# Mutating an antibody against Anopheles profilin

A glutamate projects from a helix of Anopheles profilin, an actin-binding protein, and faces the CDR-H3 loop of an antibody Fv. Around it lies a mix of charged and hydrophobic side chains.

The target sequence: MTSAAGVSKEEVAKIVQGFDKTELLTSGGVTLAGQRYIYLSGTDRVIRAKLGKTGVHCMKTQQAVIVSIYEEPVQPQQAASIVEKLGDYLITCGY

The starting antibody: VH: EVQLVQSGAEVKKPGESLKISCKGSGYSFTFYSLGWVRQMPGKGLEWMGIIYPRKSETRYSPSFQGQVTISADKSISTAYLQWSSLKASDTAMYYCARARFSSPAFAFWGQGTLVTVSS VL: DIVMTQSPDSLAVSLGERATINCKSSQSVYDEDFKGDRLAWYQQKPGQPPKLLIYWASLRASGVPDRFSGSGSGTDFTLTISSLQAEDVAVYYCQQDLNGRVTFGQGTKVEIK

This is the structural model for those sequences.
């Protein structure tokens, strides 16, 4: 089952707002396709969360939000490198 | 293409003020933090501090806290490094560099600004 | 702050031979949140700004030849140039940025023997 098929507009909107209002995510976590991930850290560009062996790495660009879900053995640094490389590309292209 | 273009070389006397610039282009300026790095003649690299232009948040190396001011004007995609009173020991090459988001390191560097401070 | 100490300060290596540069940190640069070491390597040629080679201790930056590799963990790190080329003559720096504080090693000059 793809997470893209089950991710709601409300879930995405909360993540988008959470880049500027961290409190929206720190108490309620990051929810994607009904799964609640525990907030780990964030900046106004990056939001990170986890649930067991599954992690979430979100990155804001100019016109998009990249949402990556990864699972062990992929480590958080590997996920960050991949997501941020895509984000860098999108930002360079104006997205 | 991503570019960091720094202001030109400066020749100054001790006690004078100076503000050098780093203009970012080819990307949305406020999306990345910019660091400043000093390299004294024949010496290694020294991190001076970093600014996150969106919220104008700065962090300084302890060695440079109170010695310089880092600022940005996001309306013109430009970061600044500023001295109120230069010393001869400020003679150096100064680089700006764009930080990555969460990953370590600076992937993009300006060409450098040579500052010479002599009597 | 975390002190980064490189060894040797300089080395001379024959073309096509292996060059090895060590970097030791005064304390761990391991990031518990990212499960990785916040360690980078740069190359700087005369008159040029530094160029990023390696980040996360072992990941090559875009466009960096695969003869450059990074290894190590915790406090002990190594940059290896498997087959030295003429264009690899430069000063190499390690760098850490744990807890938002950046420090560089003192540099290692690599020359052709």
């Amino acid at each position: 089952m793809t997470s893209a098929a089950g991710v709601s507009k409300e879930e995405v909107a909360k993540i988008v707002q959470g880049f500027d209002k961290t409190e929206l995510l720190t108490s309620g976590g990051v929810t994607l396709a009904g799964q609640r991930y525990i907030y780990l850290s964030g900046t106004d560009r990056v939001i990170r969360a986890k649930l067991g062996k599954t992690g979430v790495h979100c990155m804001k660009t100019q016109q998009a939000v990249i949402v990556s879900i990864y699972e062990e053995p992929v480590q958080p640094q590997q996920a960050a490198s991949i997501v941020e490389k895509l984000g860098d590309y999108l930002i360079t292209c104006g997205y | 293409e991503v570019q960091l273009v720094q202001s030109g070389a400066e020749v100054k006397k001790p006690g004078e003020s100076l503000k050098i610039s780093c203009k970012g282009s080819g990307y949305s300026f406020t999306f990345y933090s910019l660091g400043w790095v000093r390299q004294m003649p024949g010496k290694g690299l020294e991190w001076m501090g970093i600014i996150y232009p969106r919220k104008s948040e700065t962090r300084y190396s302890p060695s440079f806290q109170g010695q310089v001011t880092i600022s940005a004007d996001k309306s013109i995609s430009t970061a600044y490094l500023q001295w109120s009173s230069l010393k001869a020991s400020d003679t150096a090459m100064y680089y700006c560099a764009r930080a990555r988001f969460s990953s370590p390191a600076f992937a993009f560097w300006g060409q450098g600004t040579l500052v010479t401070v002599s009597s | 702050d975390i002190v980064m100490t490189q060894s040797p300060d300089s080395l001379a290596v024959s073309l096509g031979e292996r060059a090895t540069i060590n970097c030791k940190s005064s304390q761990s640069v391991y990031d518990e949140d990212f499960k990785g070491d916040r360690l980078a390597w740069y190359q700087q040629k005369p008159g040029q700004p530094p160029k990023l080679l390696i980040y996360w201790a072992s990941l090559r930056a875009s466009g960096v030849p695969d003869r450059f590799s990074g290894s190590g963990s915790g406090t002990d790190f190594t940059l290896t140039i498997s087959s030295l080329q003429a264009e690899d003559v430069a000063v190499y720096y390690c760098q850490q940025d744990l807890n938002g504080r950046v420090t560089f090693g003192q540099g290692t000059k690599v020359e052709i023997k």

All structures and binding outcomes here are computed predictions, not experimental measurements. Antibody residues are marked HC (heavy chain) or LC (light chain) and numbered sequentially along each chain, while unmarked residues belong to profilin. Each design mutates the incumbent, the best design so far, and is compared with it.

At the start, CDR-H3 meets that glutamate, Glu84. CDR-H1 lies against Arg45, Gln62, Asp88 and Ile91, CDR-H2 faces Asp44, and CDR-L1 reaches Arg48, Gln77 and Ala80.

1. What does HC S102A do in CDR-H3? Result: it scores far below the incumbent. HC Ser102 hydrogen-bonds to Glu84 through both backbone and side chain, whereas the alanine variant has no reliably modelled binding position. Alanine is serine without the hydroxyl, which suggests that this donor to the carboxylate matters.

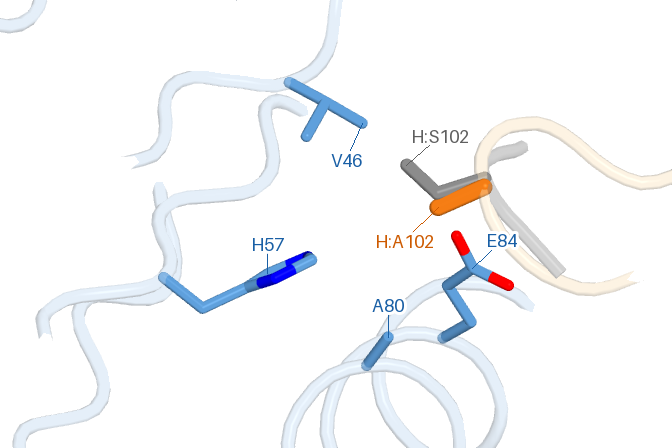
HC S102A near Val46, His57, Ala80 and Glu84, with the old side chain gray, the new one orange and profilin's residues blue. Only one of the repeated predictions is pictured each time, with dashes for its possible hydrogen bonds; the text goes by what most predictions agree on, which may be fewer bonds.

2. How does HC R54K, in CDR-H2, compare? Result: the predicted effect is strongly positive, making this the new incumbent. The arginine forms salt bridges with Asp20 and Asp44 but sits close to the positive Arg45 and Lys60. Lysine keeps the Asp44 bridge and, though still near Lys60, no longer crowds Arg45. Less repulsion may outweigh the lost Asp20 bridge. Elsewhere, LC Tyr55 settles against Ser81 and LC Phe34 leaves Pro76.

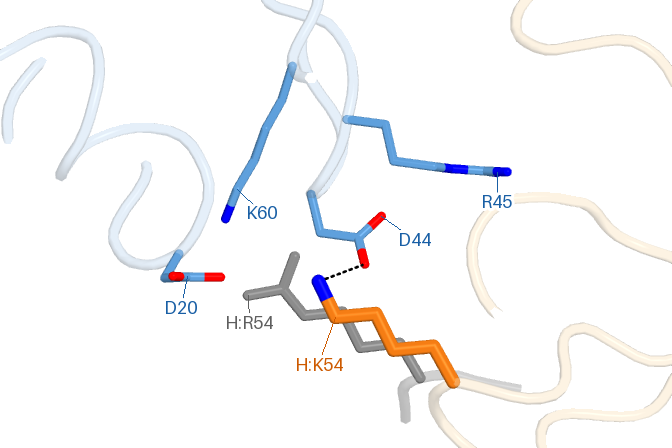
HC R54K with Asp20, Asp44, Arg45 and Lys60.

3. What happens with HC Y52F, in the same loop? Result: it is far inferior by the score. In the incumbent, HC Tyr52 rests on Asp44 and Arg45 and hydrogen-bonds to both. Phenylalanine holds no lasting contact, and LC Tyr55 comes off Ser81. A wholly nonpolar ring probably suits this charged patch poorly.

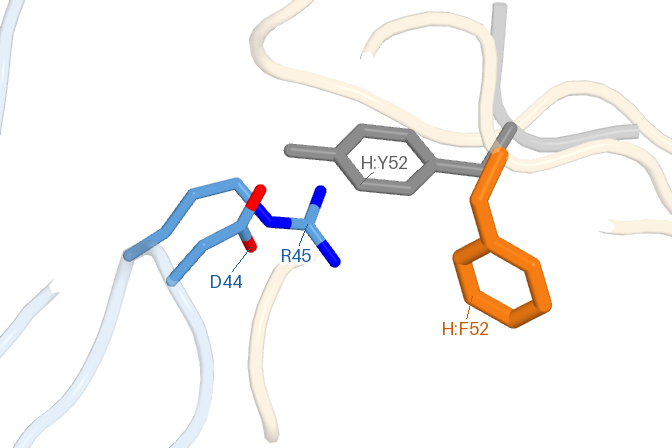
HC Y52F beside Asp44 and Arg45.

4. How does LC F34N fare in CDR-L1? Result: the design scores far below the incumbent. LC Phe34 lies against Arg48, Gln77 and Ala80, with a backbone-to-backbone hydrogen bond to Gln77. With asparagine, the antibody's placement becomes uncertain. A small amide presumably cannot replace the ring's broad packing surface.

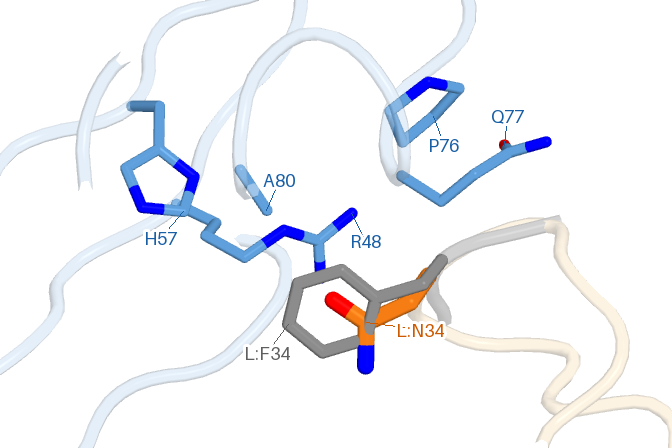
LC F34N, overlaid on the earlier design's pose, with Arg48, His57, Pro76, Gln77 and Ala80.

5. What comes of pairing HC F101Q in CDR-H3 with LC D33V in CDR-L1? Result: the predicted effect is negative. HC Phe101 touches Arg45, Val46, Met59, Glu84 and Ile91. Glutamine gives up Val46 and Ile91 but adds a hydrogen bond to Arg45. The LC valine keeps the backbone hydrogen bond to Arg48 while removing a negative charge beside it. Since the mutations come together, neither can be singled out.

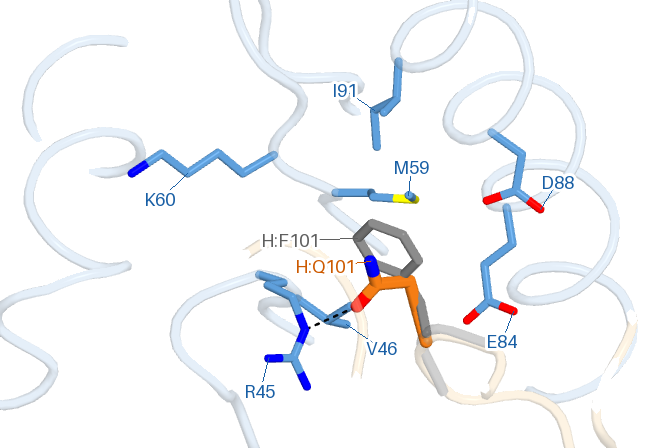
HC F101Q with Arg45, Val46, Met59, Lys60, Glu84, Asp88 and Ile91.

6. What is the effect of HC S102N? Result: by the score, it is much inferior. The serine's bonds to Glu84 give way to a complex that cannot be modelled with confidence. Asparagine can donate hydrogen bonds too, so the position seems to need serine's size and geometry as well as polarity.

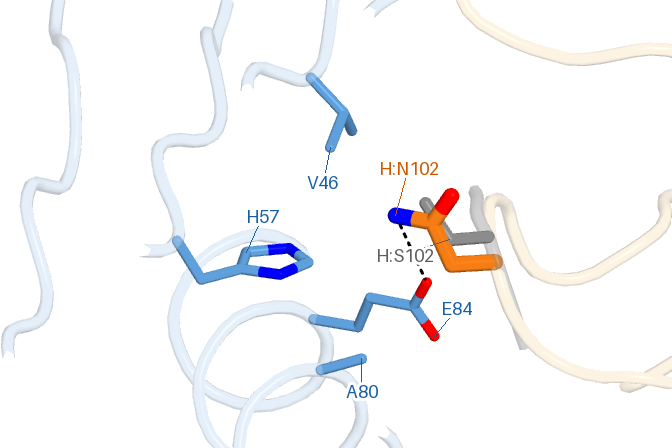
HC S102N among Val46, His57, Ala80 and Glu84.

7. And HC S102G? Result: this design scores far below the incumbent. Again, no dependable arrangement replaces the one bonded to Glu84. Glycine adds no bulk, so crowding cannot explain all the losses here. The simplest inference is that a short, well-placed hydroxyl is needed.

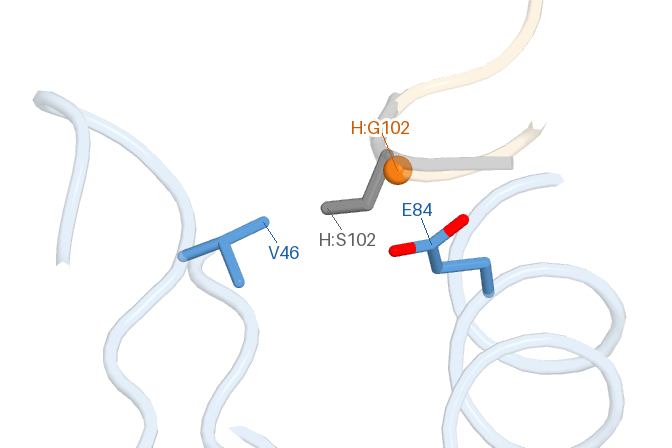
HC S102G with Val46 and Glu84.

8. What does LC L59V change, in CDR-L2? Result: it is inferior by the score. The leucine only grazes Ser81, and the valine only grazes Gln77, while LC Trp56 gains a hydrogen bond to Ser81. These contacts do not explain the decline.

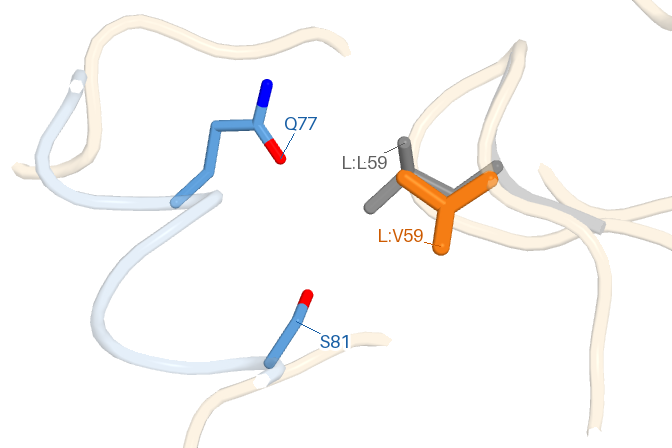
LC L59V near Gln77 and Ser81.

9. How do HC F101D and HC S103G behave together in CDR-H3? Result: the predicted effect is strongly negative. The incumbent has the phenylalanine's packing, plus backbone and side-chain hydrogen bonds from HC Ser103 to Glu84. The variant finds no convincing position on profilin. Aspartate could be repelled by Glu84, but this pair cannot establish that.

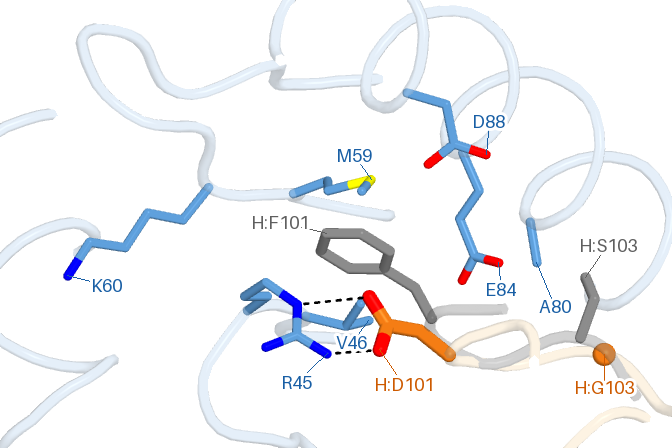
HC F101D and HC S103G with Arg45, Val46, Met59, Lys60, Ala80, Glu84 and Asp88.

10. What about HC S103G alone? Result: it scores far below the incumbent. With the serine's hydroxyl gone from beside Glu84, the modelled complex is again unreliable, perhaps also because glycine loosens the loop. In this background the glycine is enough for a large loss, so design 9 says little about aspartate.

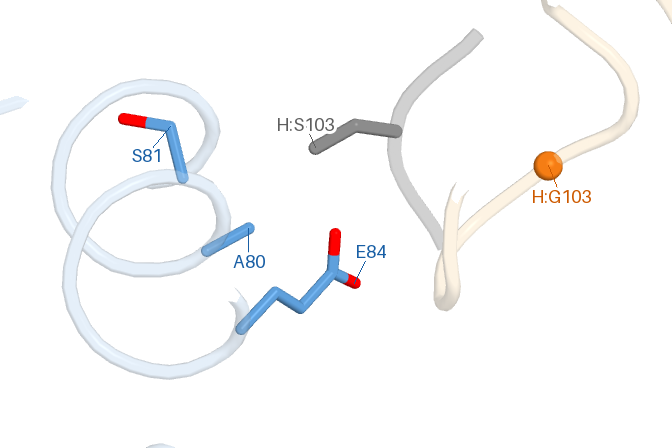
HC S103G, overlaid on the earlier design's pose, with Ala80, Ser81 and Glu84.

11. What follows from HC S28P in CDR-H1 together with LC F34Y? Result: the pair is superior by the score, and both mutations are carried forward. HC Ser28 just brushes Gln62 and Ile91, whereas proline's ring packs against them. Tyrosine preserves the phenylalanine's contacts, and LC Asp33 gains a salt bridge with Arg48. Meanwhile, HC Phe31 and HC Tyr52 lose hydrogen bonds to Arg45, and HC Tyr32 loses packing on Asp88. Either mutation, or both, could account for the gain.

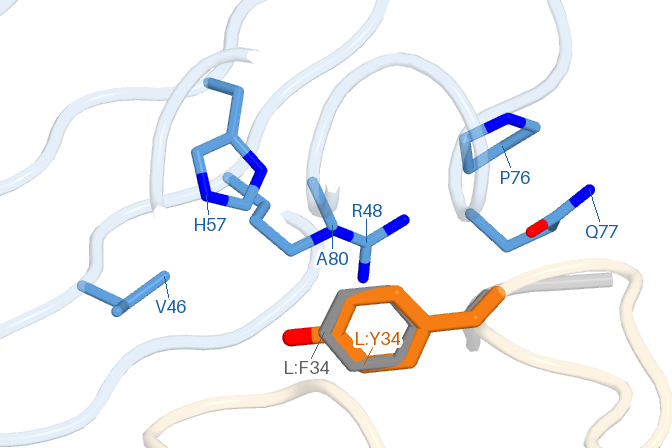
LC F34Y with Val46, Arg48, His57, Pro76, Gln77 and Ala80.

12. Where does HC F101T land? Result: it scores above the incumbent and takes its place. Threonine stays against Met59 and Glu84, gives up Val46 and Ile91, and trades packing on Arg45 for a hydrogen bond. HC Phe31 also regains its backbone bond to Arg45. A compact polar residue may suit these charged neighbours better than a ring. Glutamine makes a similar bond in design 5, but its companion mutation and different background cloud the comparison.

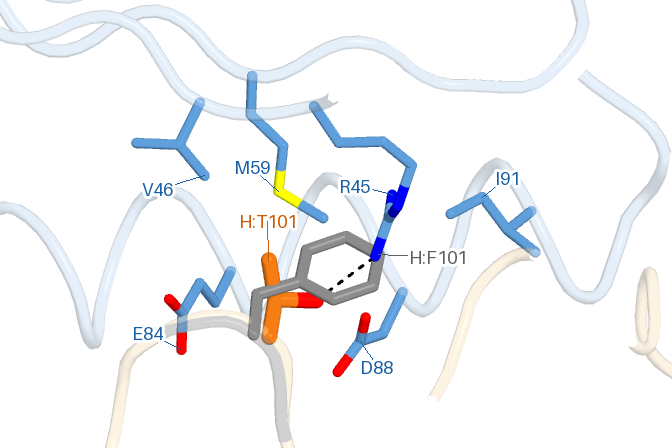
HC F101T with Arg45, Val46, Met59, Glu84, Asp88 and Ile91.

13. What does HC Y52R do? Result: the design scores about level with the incumbent, which stays. Tyrosine packs and hydrogen-bonds at Asp44, while arginine makes no persistent contact. Phenylalanine also loses contact in design 3, at great cost, so the contacts do not explain the difference. Arginine's polarity may be better tolerated, or the updated antibody may depend less on this position.

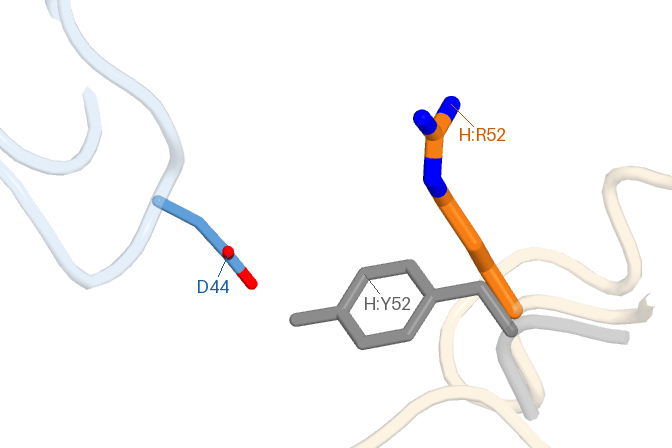
HC Y52R beside Asp44.

14. How does HC S103K perform? Result: the predicted effect is negative. Despite its opposite charge, lysine hardly meets Glu84, where serine makes hydrogen bonds. HC Thr101 loses its packing on Met59 and Glu84, and HC Ser102 loses its backbone bond to Glu84. The long side chain appears to displace the loop, and a new salt bridge from HC Arg100 to Asp88 does not compensate.

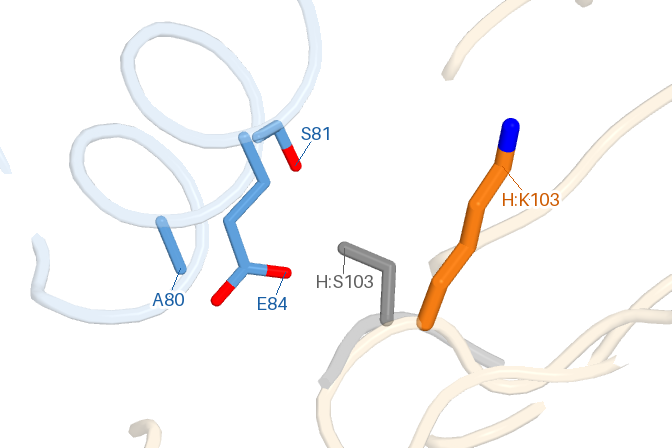
HC S103K with Ala80, Ser81 and Glu84.

15. What does the charge reversal LC K35E do in CDR-L1? Result: the predicted effect is roughly neutral, and the mutation is not kept. Both residues lie against Pro76, and glutamate adds a salt bridge with Lys50. That bridge may be worth little because water competes for both charges.

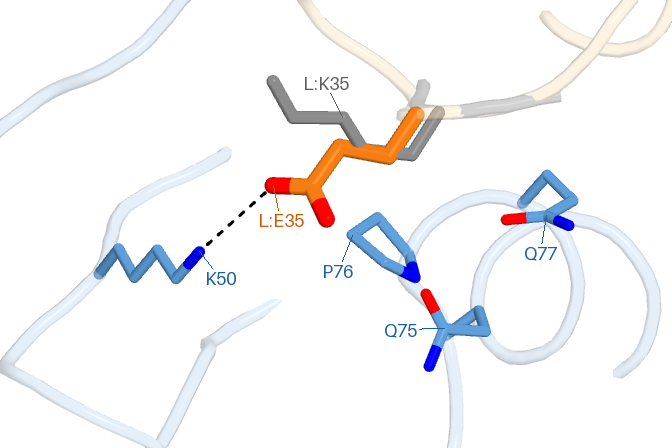
LC K35E with Lys50, Gln75, Pro76 and Gln77.

16. How does HC S103G fare on the current incumbent? Result: it scores about the same, so serine stays. The serine's hydrogen bonds to Glu84 disappear, and glycine makes no stable contact. This mutation is very costly in design 10, so the mutations adopted since then may make those bonds less necessary.

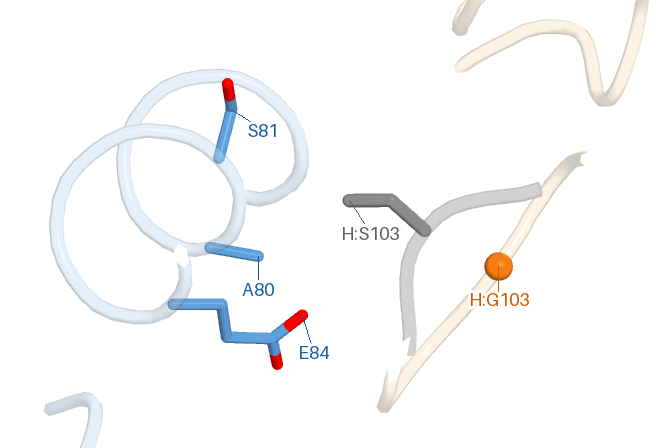
HC S103G near Ala80, Ser81 and Glu84.

The best design overall is design 12, carrying HC S28P, HC R54K, HC F101T and LC F34Y. It scores far above the starting antibody, and its interface is predicted with confidence.

Its sequence: VH: EVQLVQSGAEVKKPGESLKISCKGSGYPFTFYSLGWVRQMPGKGLEWMGIIYPKKSETRYSPSFQGQVTISADKSISTAYLQWSSLKASDTAMYYCARARTSSPAFAFWGQGTLVTVSS VL: DIVMTQSPDSLAVSLGERATINCKSSQSVYDEDYKGDRLAWYQQKPGQPPKLLIYWASLRASGVPDRFSGSGSGTDFTLTISSLQAEDVAVYYCQQDLNGRVTFGQGTKVEIK

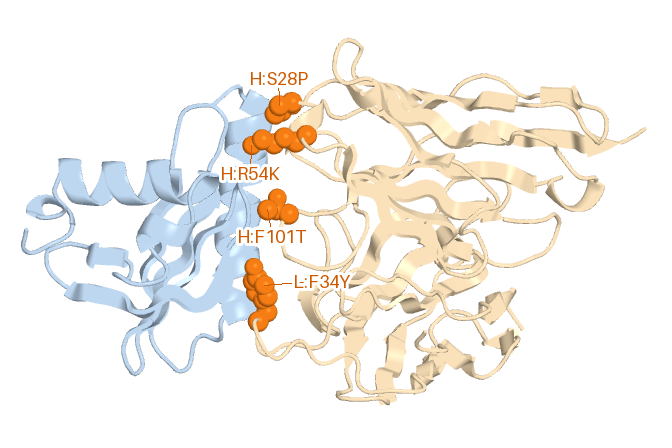
The final complex, with profilin pale blue, the antibody pale orange and the side chains that differ from the start as orange spheres.

So what does this profilin want from a binder? The predictions favor small hydroxyl residues around Glu84. HC Ser102 is the firmest preference, with alanine, asparagine and glycine all costly. HC Ser103 supports it, although its importance depends on the background, and HC Thr101 does better than phenylalanine while bonding to Arg45.

At Asp44, the predictions favor lysine over arginine at HC 54, alongside HC Tyr52, where arginine is tolerated in the improved antibody. Against Arg48, Gln77 and Ala80 they favor an aromatic ring at LC 34, with LC Asp33 pairing with Arg48. HC Pro28, HC Phe31 and HC Tyr32 supply packing around Ile91, though none is tested alone.

The modelled outcomes argue against phenylalanine at HC 52, lysine at HC 103, asparagine at LC 34 and valine at LC 59. They also caution against chasing salt bridges: the one added at Lys50 brings no clear gain, while the design that gives up Asp20 scores far higher.